# Fitting a nanobody to a MarR family protein

This site on a bacterial MarR family protein poses a mixed chemical problem. A strand offers backbone groups for hydrogen bonding, while a nearby helix sets greasy side chains among polar and charged ones. A binder has to cover the former without stranding the latter away from water or a partner.

Target sequence: MPTEIRIKRIYEEPDSDDGHRVLVDRLWPRGMSKAVAQVDLWLKEFAPSTELRKWFHADSTDYEEFVNRYQRELEAHRSEIEQTVAAMTQPTITLVTAVKNPQRSHVPVLKQFLINLILAD

Starting nanobody (VHH): EVQLVESGGGLVKPGGSLRLSCAASGFTSINGTSAWFRQAPGKEREFVSKIFTEELIYYADSVKGRFTISRDNAKNSLYLQMNSLRAEDTAVYYCARAQDDNTSVRFIWGQGTLVTVSS

Folding the sequences together gives this model.
């Protein structure tokens, strides 16, 4: 199980202490080569569905409903996410994203979901 | 560096009570997720209770109604009140914390305190 989770924009310079670098966006970041990004794992299934992304993009004022819907999507994949996290052997996991405004994105929701998994109930 | 130190363990008879404390030292915030786990001899570590906020508290089924988690922001401390103790509650009890800042979450564990429930 990891001892640290980091959140970085993919455009920040990779750090050797980042551990497993996990891309949590559904689309590959524009303008990023695989060699530069140093992404170890691309988990499109952890990102909001295409349908949810399009819905939220059409009405960005309803972030609370986006959070509720995304939480339900994550719960539907809970077993898969648990198995994936359990397979990560390095102490640090770094979630990387191209999202420009992290405070109104899926990333805080995913972070809290992962905290709950690691401090399992 | 943040450290968690548990205290309050000891020997108690079945039906008795103990209050465990977990003091955080170093520069920390009490905000975030805190939890109690336990490990009996020869068994895997198991979840006991966690607190996300003062209104969001969870318990393992085996301890519901007998154990109460709480925290004191002024003392930077986490507590576990254990009532109606049973022999199967015998374990080393660990506190754990998700130390969350803007860019990372670090999981910190204490060294444990032994609780023995025996006649």

Every structure and outcome here is computed, not measured in an assay. Numbering is sequential along each chain and follows no antibody scheme, and residues belong to the binder unless assigned to the target. Each trial is made from, and compared with, the baseline, meaning the best design so far.

## Trial 1: D100Y

Assume D100Y is introduced in CDR3. Is binding predicted to drop?

Result: Yes, it is predicted to drop. D100 forms a salt bridge with target K111, which a neutral tyrosine cannot reproduce. The variant has no reliable pose, so the lost charge pairing is only a likely cause. D100 stays.

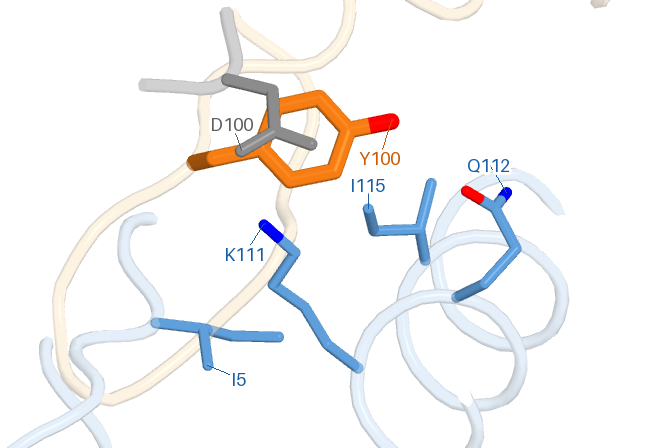
D100Y overlaid on the earlier pose near target K111, Q112 and I115, with the old side chain gray, the new one orange and target residues blue. These views use one predicted model apiece and draw its polar contacts as dashes; a bond that most other predictions lack is treated as absent in the text.

## Trial 2: N102G

Does N102G, also in CDR3, reduce how well the binder holds the target?

Result: No, the predicted hold becomes firmer, and N102G joins the baseline. N102 has no consistent contact, and glycine only grazes target K111, while R106 loses its salt bridge to target E4. These contacts do not explain the gain, though glycine may let the loop bend more comfortably.

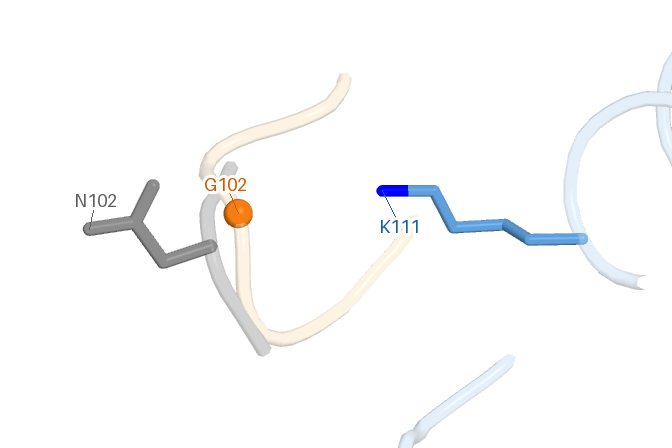
N102G beside target K111.

## Trial 3: F107Y

Imagine a binder differing from the baseline only by F107Y. How does its affinity compare?

Result: Its predicted affinity is far lower. F107, in CDR3, makes a backbone hydrogen bond with target T3 and rests against target T3, I5, I115, I118 and L119. The tyrosine variant cannot be placed confidently, perhaps because its hydroxyl is costly to bury in such nonpolar surroundings.

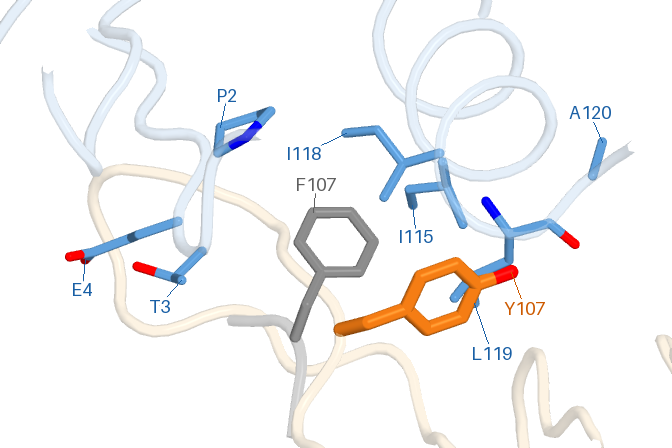
F107Y overlaid on the earlier pose among target T3, I115, I118 and L119.

## Trial 4: K50L and G102E

Relative to the baseline, are K50L in CDR2 and G102E in CDR3 expected to raise or lower binding?

Result: They are expected to lower it sharply. In the baseline, K50 just brushes target N116, L119 and A120, as G102 does target K111. The variant has no dependable pose. Losing either lysine's charge or glycine's flexibility could matter, and this trial cannot separate them.

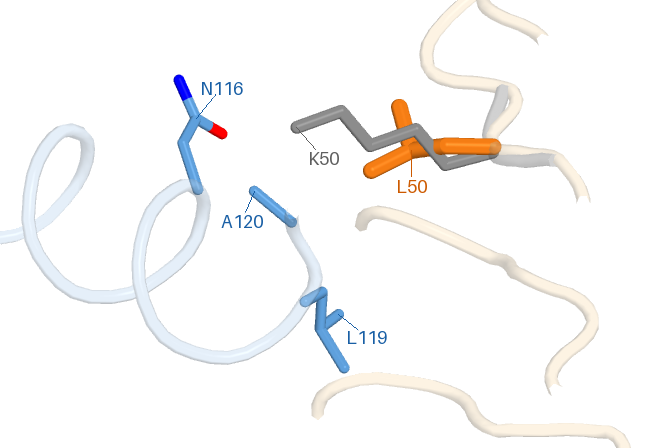
K50L overlaid on the earlier pose near target N116, L119 and A120.

## Trial 5: V105Y

Suppose CDR3 receives V105Y. Is binding predicted to fall?

Result: Yes, it is predicted to fall steeply. V105 pairs its backbone with that of target I5 and sits against target K111 and I115. With tyrosine, no convincing complex emerges. A residue held by backbone pairing may have little freedom to accommodate a large ring.

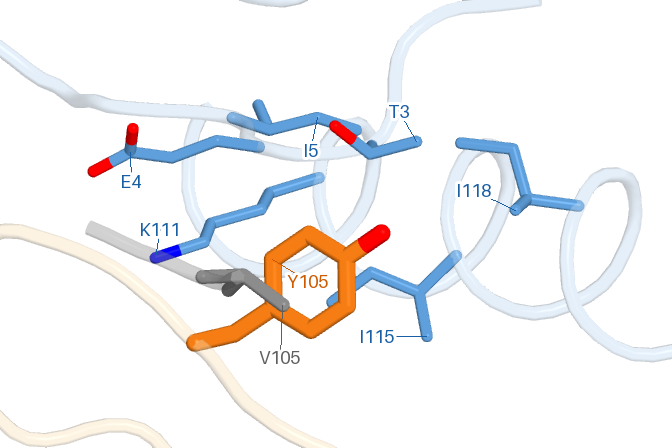
V105Y among target I5, K111, I115 and I118.

## Trial 6: F107I

Does F107I loosen the binder's hold on the target?

Result: Yes, the modelled hold is much weaker. Isoleucine is hydrophobic but shorter and branched, and it may cover target I5, I115, I118 and L119 less well than the ring does in this baseline. The pose is too uncertain to confirm that.

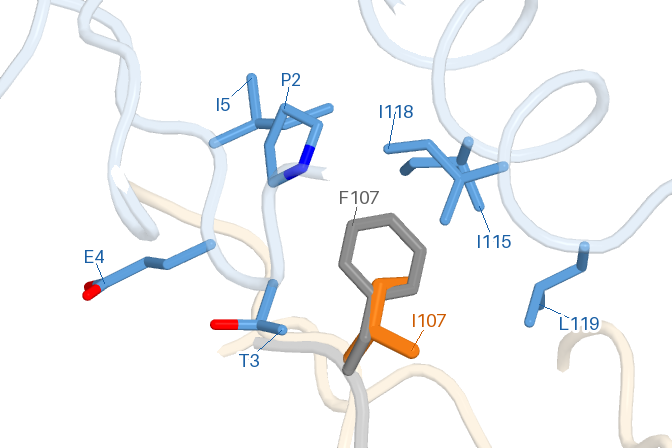
F107I near target T3, I5, I115, I118 and L119.

## Trial 7: V105L

If V105L is the only difference from the baseline, how does affinity compare?

Result: Computed affinity is far lower. Leucine keeps valine's greasy character but reaches farther, and the variant finds no trustworthy pose. Hydrophobicity alone seems insufficient beside target K111 and I115.

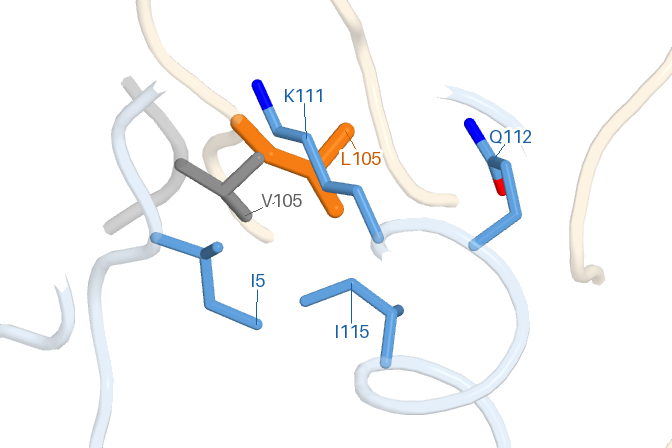
V105L beside target I5, K111, Q112 and I115.

## Trial 8: V105I

Is V105I expected to raise or lower binding?

Result: It is expected to lower it greatly, so V105 remains. Isoleucine preserves valine's branching and adds just one carbon, yet the binder's placement becomes uncertain. Taken with tyrosine and leucine, this suggests a tight size limit near target I5 and I115.

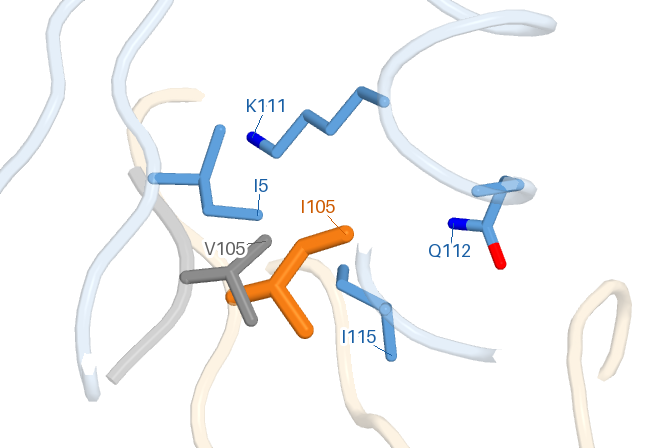
V105I beside target I5, K111, Q112 and I115.

## Trial 9: T33L and S104A

Assume T33L in CDR1 and S104A in CDR3 are introduced together. Is binding predicted to drop?

Result: Yes, a large drop is predicted. T33 lies against target L119 and S104 against target R6, while the variant has no reliable pose. Both mutations remove a hydroxyl and leucine adds bulk, but neither can be blamed individually.

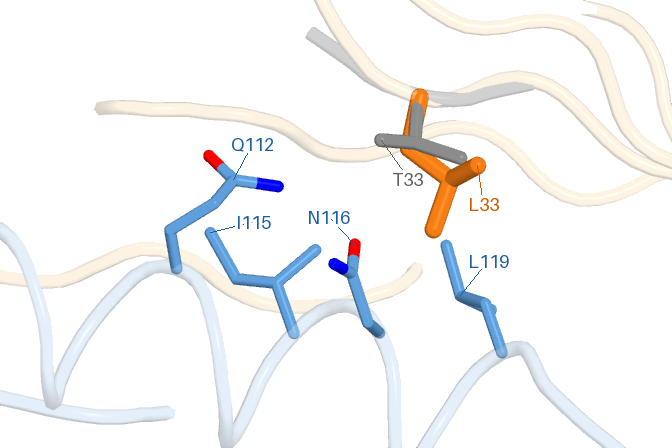
T33L overlaid on the earlier pose near target Q112, I115, N116 and L119.

## Trial 10: S104T and F107I

Does combining S104T with F107I weaken the binder's grip?

Result: No, the predicted grip is about the same, and the baseline is unchanged. T104 keeps serine's contact with target R6 and adds target E4. I107 retains the backbone bond and the ring's packing partners except target I5, which V105 now touches. Elsewhere, G102 gains a backbone hydrogen bond to target K111 and K50 meets target A120, while F47 leaves target D121.

Since F107I alone fares far worse, S104T appears to compensate, perhaps because threonine favors an extended backbone. A mutation's cost can depend on its neighbors.

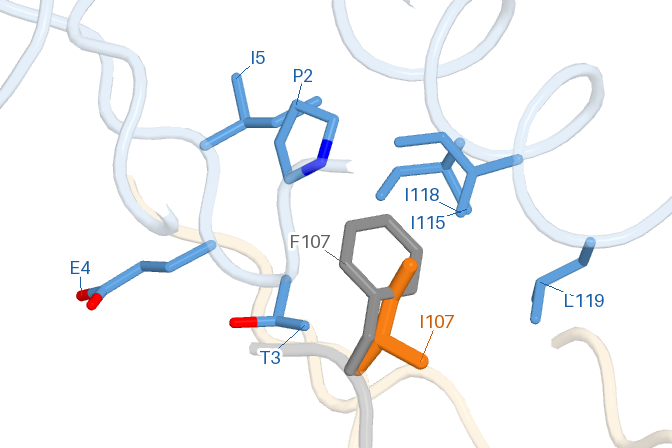
F107I, in the variant that also carries S104T, near target T3, I5, I115, I118 and L119.

## Trial 11: F52E

Imagine changing the baseline only by F52E, in CDR2. How does affinity compare?

Result: Predicted affinity is far higher, and F52E is carried forward. Phenylalanine scarcely reaches target Q112, whereas glutamate lies against it and hydrogen bonds to target N116. A carboxylate plausibly suits these amides better than a nonpolar ring. T33 also gains a hydrogen bond to target Q112 and contact with target I115, and R106 recovers its salt bridge to target E4.

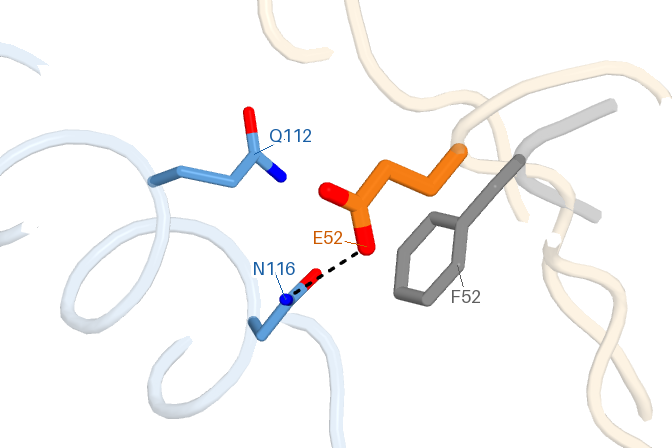
F52E beside target Q112 and N116.

## Trial 12: Q99D and V105A

Are the CDR3 mutations Q99D and V105A expected to raise or lower binding?

Result: They are expected to raise it, and both enter the baseline. Position 99 has no stable target contact before or after. A105 keeps the backbone bond to target I5 and contact with target I115, but no longer leans on target K111. New hydrogen bonds link T33 to target N116 and G102 to target Q103. E52 shifts its packing from target Q112 to N116, and T33 leaves target I115.

Alanine fits the idea of a cramped position 105, but the credit belongs to the pair.

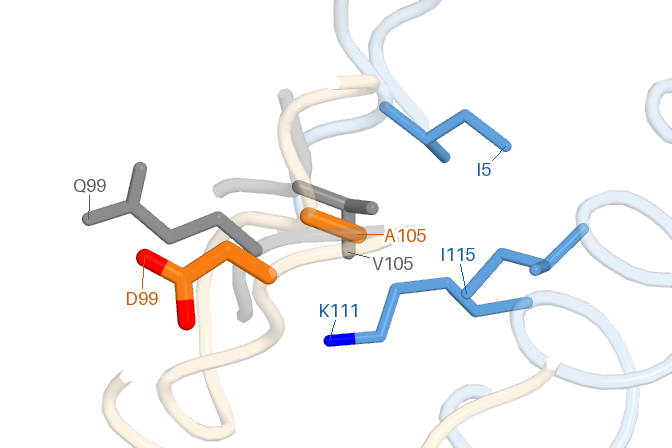
V105A and Q99D with target I5, K111 and I115.

## Trial 13: K50W

Suppose K50W is introduced. Is binding predicted to decline?

Result: Yes, it is predicted to decline severely. In this baseline, K50 hydrogen bonds to the backbone of target N116 and L119. A bulky, rigid tryptophan probably cannot reach those carbonyls as lysine's flexible chain does, and the variant cannot be positioned with confidence.

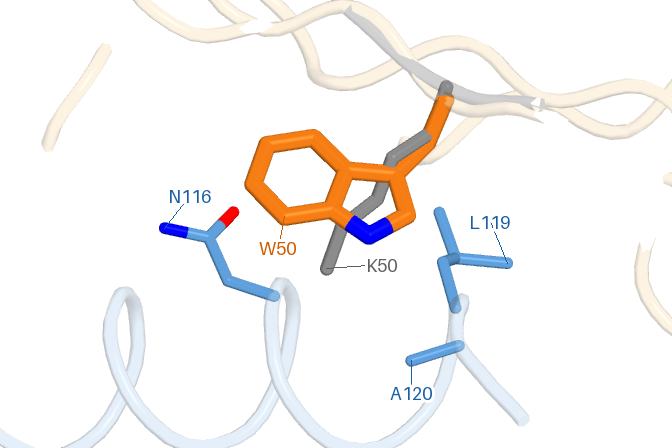
K50W overlaid on the earlier pose near target N116, L119 and A120.

## Trial 14: E52D and F107P

Do E52D and F107P together reduce the binder's hold?

Result: Yes, the computed hold is greatly reduced, with no dependable pose. Aspartate shortens the side chain that reaches target N116. Proline removes the aromatic ring and lacks a backbone NH, which could disturb pairing with target T3. Either or both may be responsible.

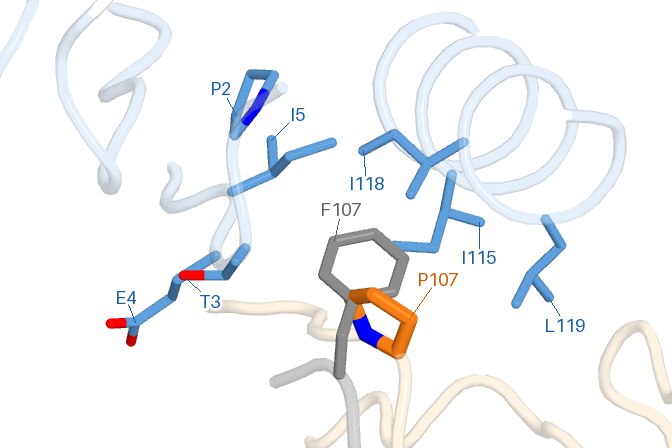
F107P near target T3, I5, I115, I118 and L119.

## Trial 15: K50L and A105F

Picture the baseline with K50L and A105F. How does its affinity compare?

Result: Predicted affinity is much lower, and the complex is uncertain. Leucine cannot make lysine's hydrogen bonds to the target backbone, and phenylalanine may crowd target I115 where alanine fits. Both readings agree with earlier trials, though neither is isolated here.

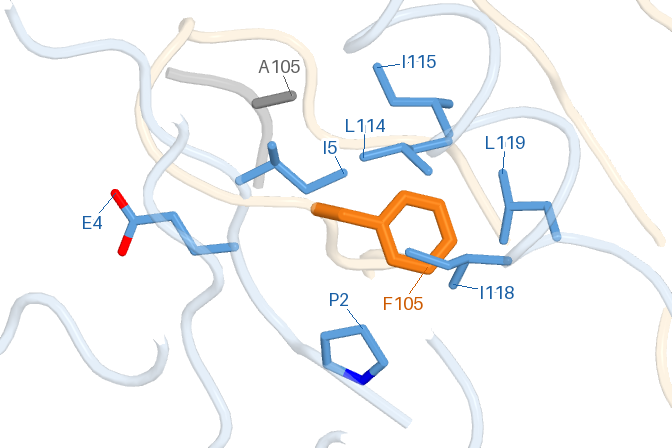
A105F overlaid on the earlier pose among target I5, L114, I115 and I118.

## Trial 16: F107K

Relative to the baseline, is F107K expected to raise or lower binding?

Result: It is expected to lower it sharply. Lysine keeps the backbone bond to target T3 and contact with target L119, and adds a hydrogen bond to the backbone of target I118. However, packing against target T3, I5, I115 and I118 disappears. K50 gains contact with target A120, but T33 loses its bond to target Q112 and W109 leaves target M1. The new polar bond seems a poor exchange for broad hydrophobic cover.

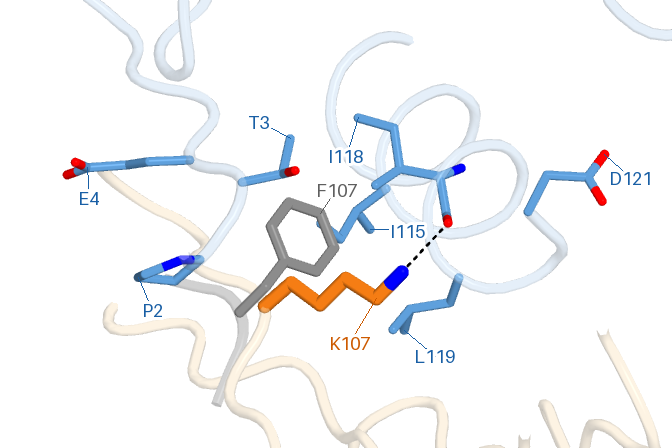
F107K among target T3, I115, I118 and L119.

## Trial 17: A35V

Assume CDR1 receives A35V. Is binding predicted to drop?

Result: Yes, a drop is predicted. Valine presses against target L119, which alanine only skims, and F107 gains contact with target E4. Yet F37, A98 and W109 lose their contacts with target L119, I115 and M1, respectively. Extra bulk at one spot may push neighboring surfaces apart.

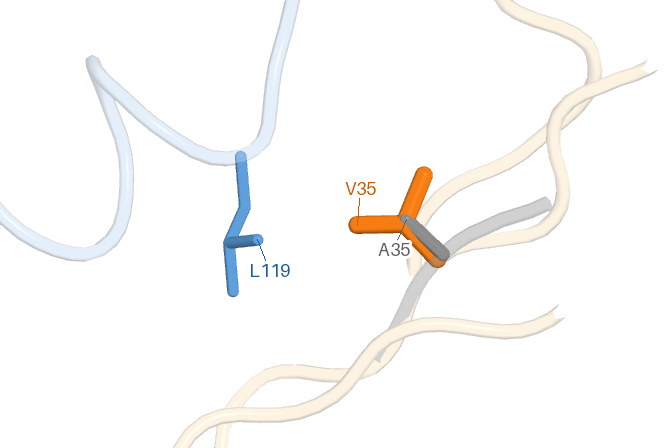
A35V beside target L119.

## Trial 18: E52S

Does E52S reduce how well the binder holds on?

Result: Yes, the predicted hold is far weaker, so E52 stays. Glutamate both hydrogen bonds to target N116 and rests against it, whereas serine hardly reaches it. A98 also loses contact with target I115. Polarity alone appears insufficient without glutamate's length or charge.

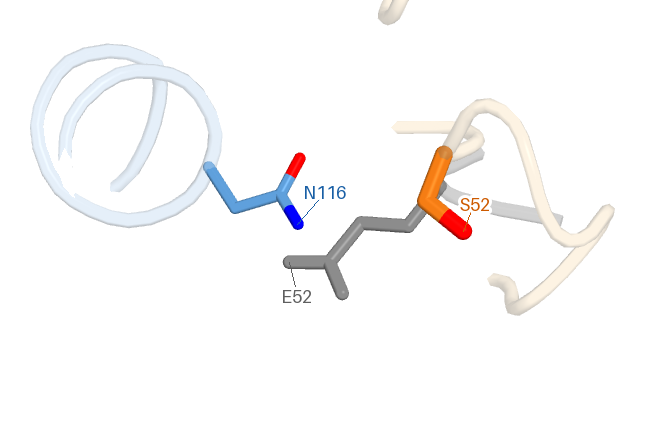
E52S beside target N116.

## What does this target want from a binder?

The best design overall carries F52E, Q99D, N102G and V105A, and is predicted to bind far better than the start.

Final sequence: EVQLVESGGGLVKPGGSLRLSCAASGFTSINGTSAWFRQAPGKEREFVSKIETEELIYYADSVKGRFTISRDNAKNSLYLQMNSLRAEDTAVYYCARADDDGTSARFIWGQGTLVTVSS

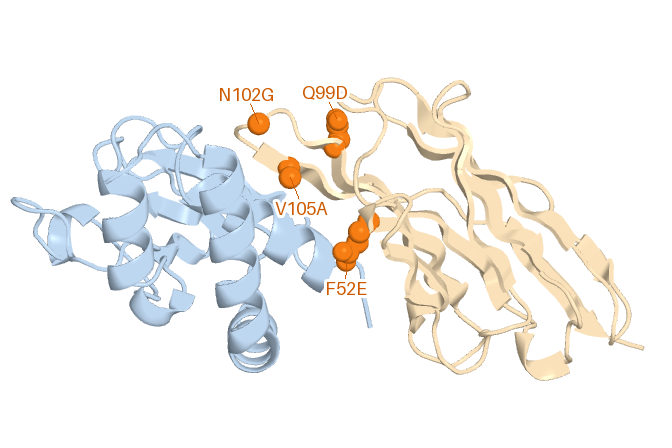
The whole final complex, with the target pale blue, the binder pale orange and side chains that differ from the start as orange spheres.

The predictions favor a CDR3 that runs along the target's strand, with T103, A105 and F107 pairing backbone to backbone with target I7, I5 and T3. Position 105 does best when small, and position 102 as glycine. Position 107 favors phenylalanine against target I5, I115, I118 and L119, with isoleucine keeping pace only alongside S104T. Framework residues F37, F47 and W109 extend the contact to both ends of the target chain.

Around this core, the predictions favor polar side chains that reach specific partners: D100 for target K111, E52 for target N116, and K50 for the backbone of target N116 and L119. T33 bonds to target Q112 and N116, though it is never varied alone.

They disfavor anything larger than valine at 105, tyrosine or lysine at 107, added bulk at 35, tryptophan at 50, and giving up the carboxylate at 52 or 100.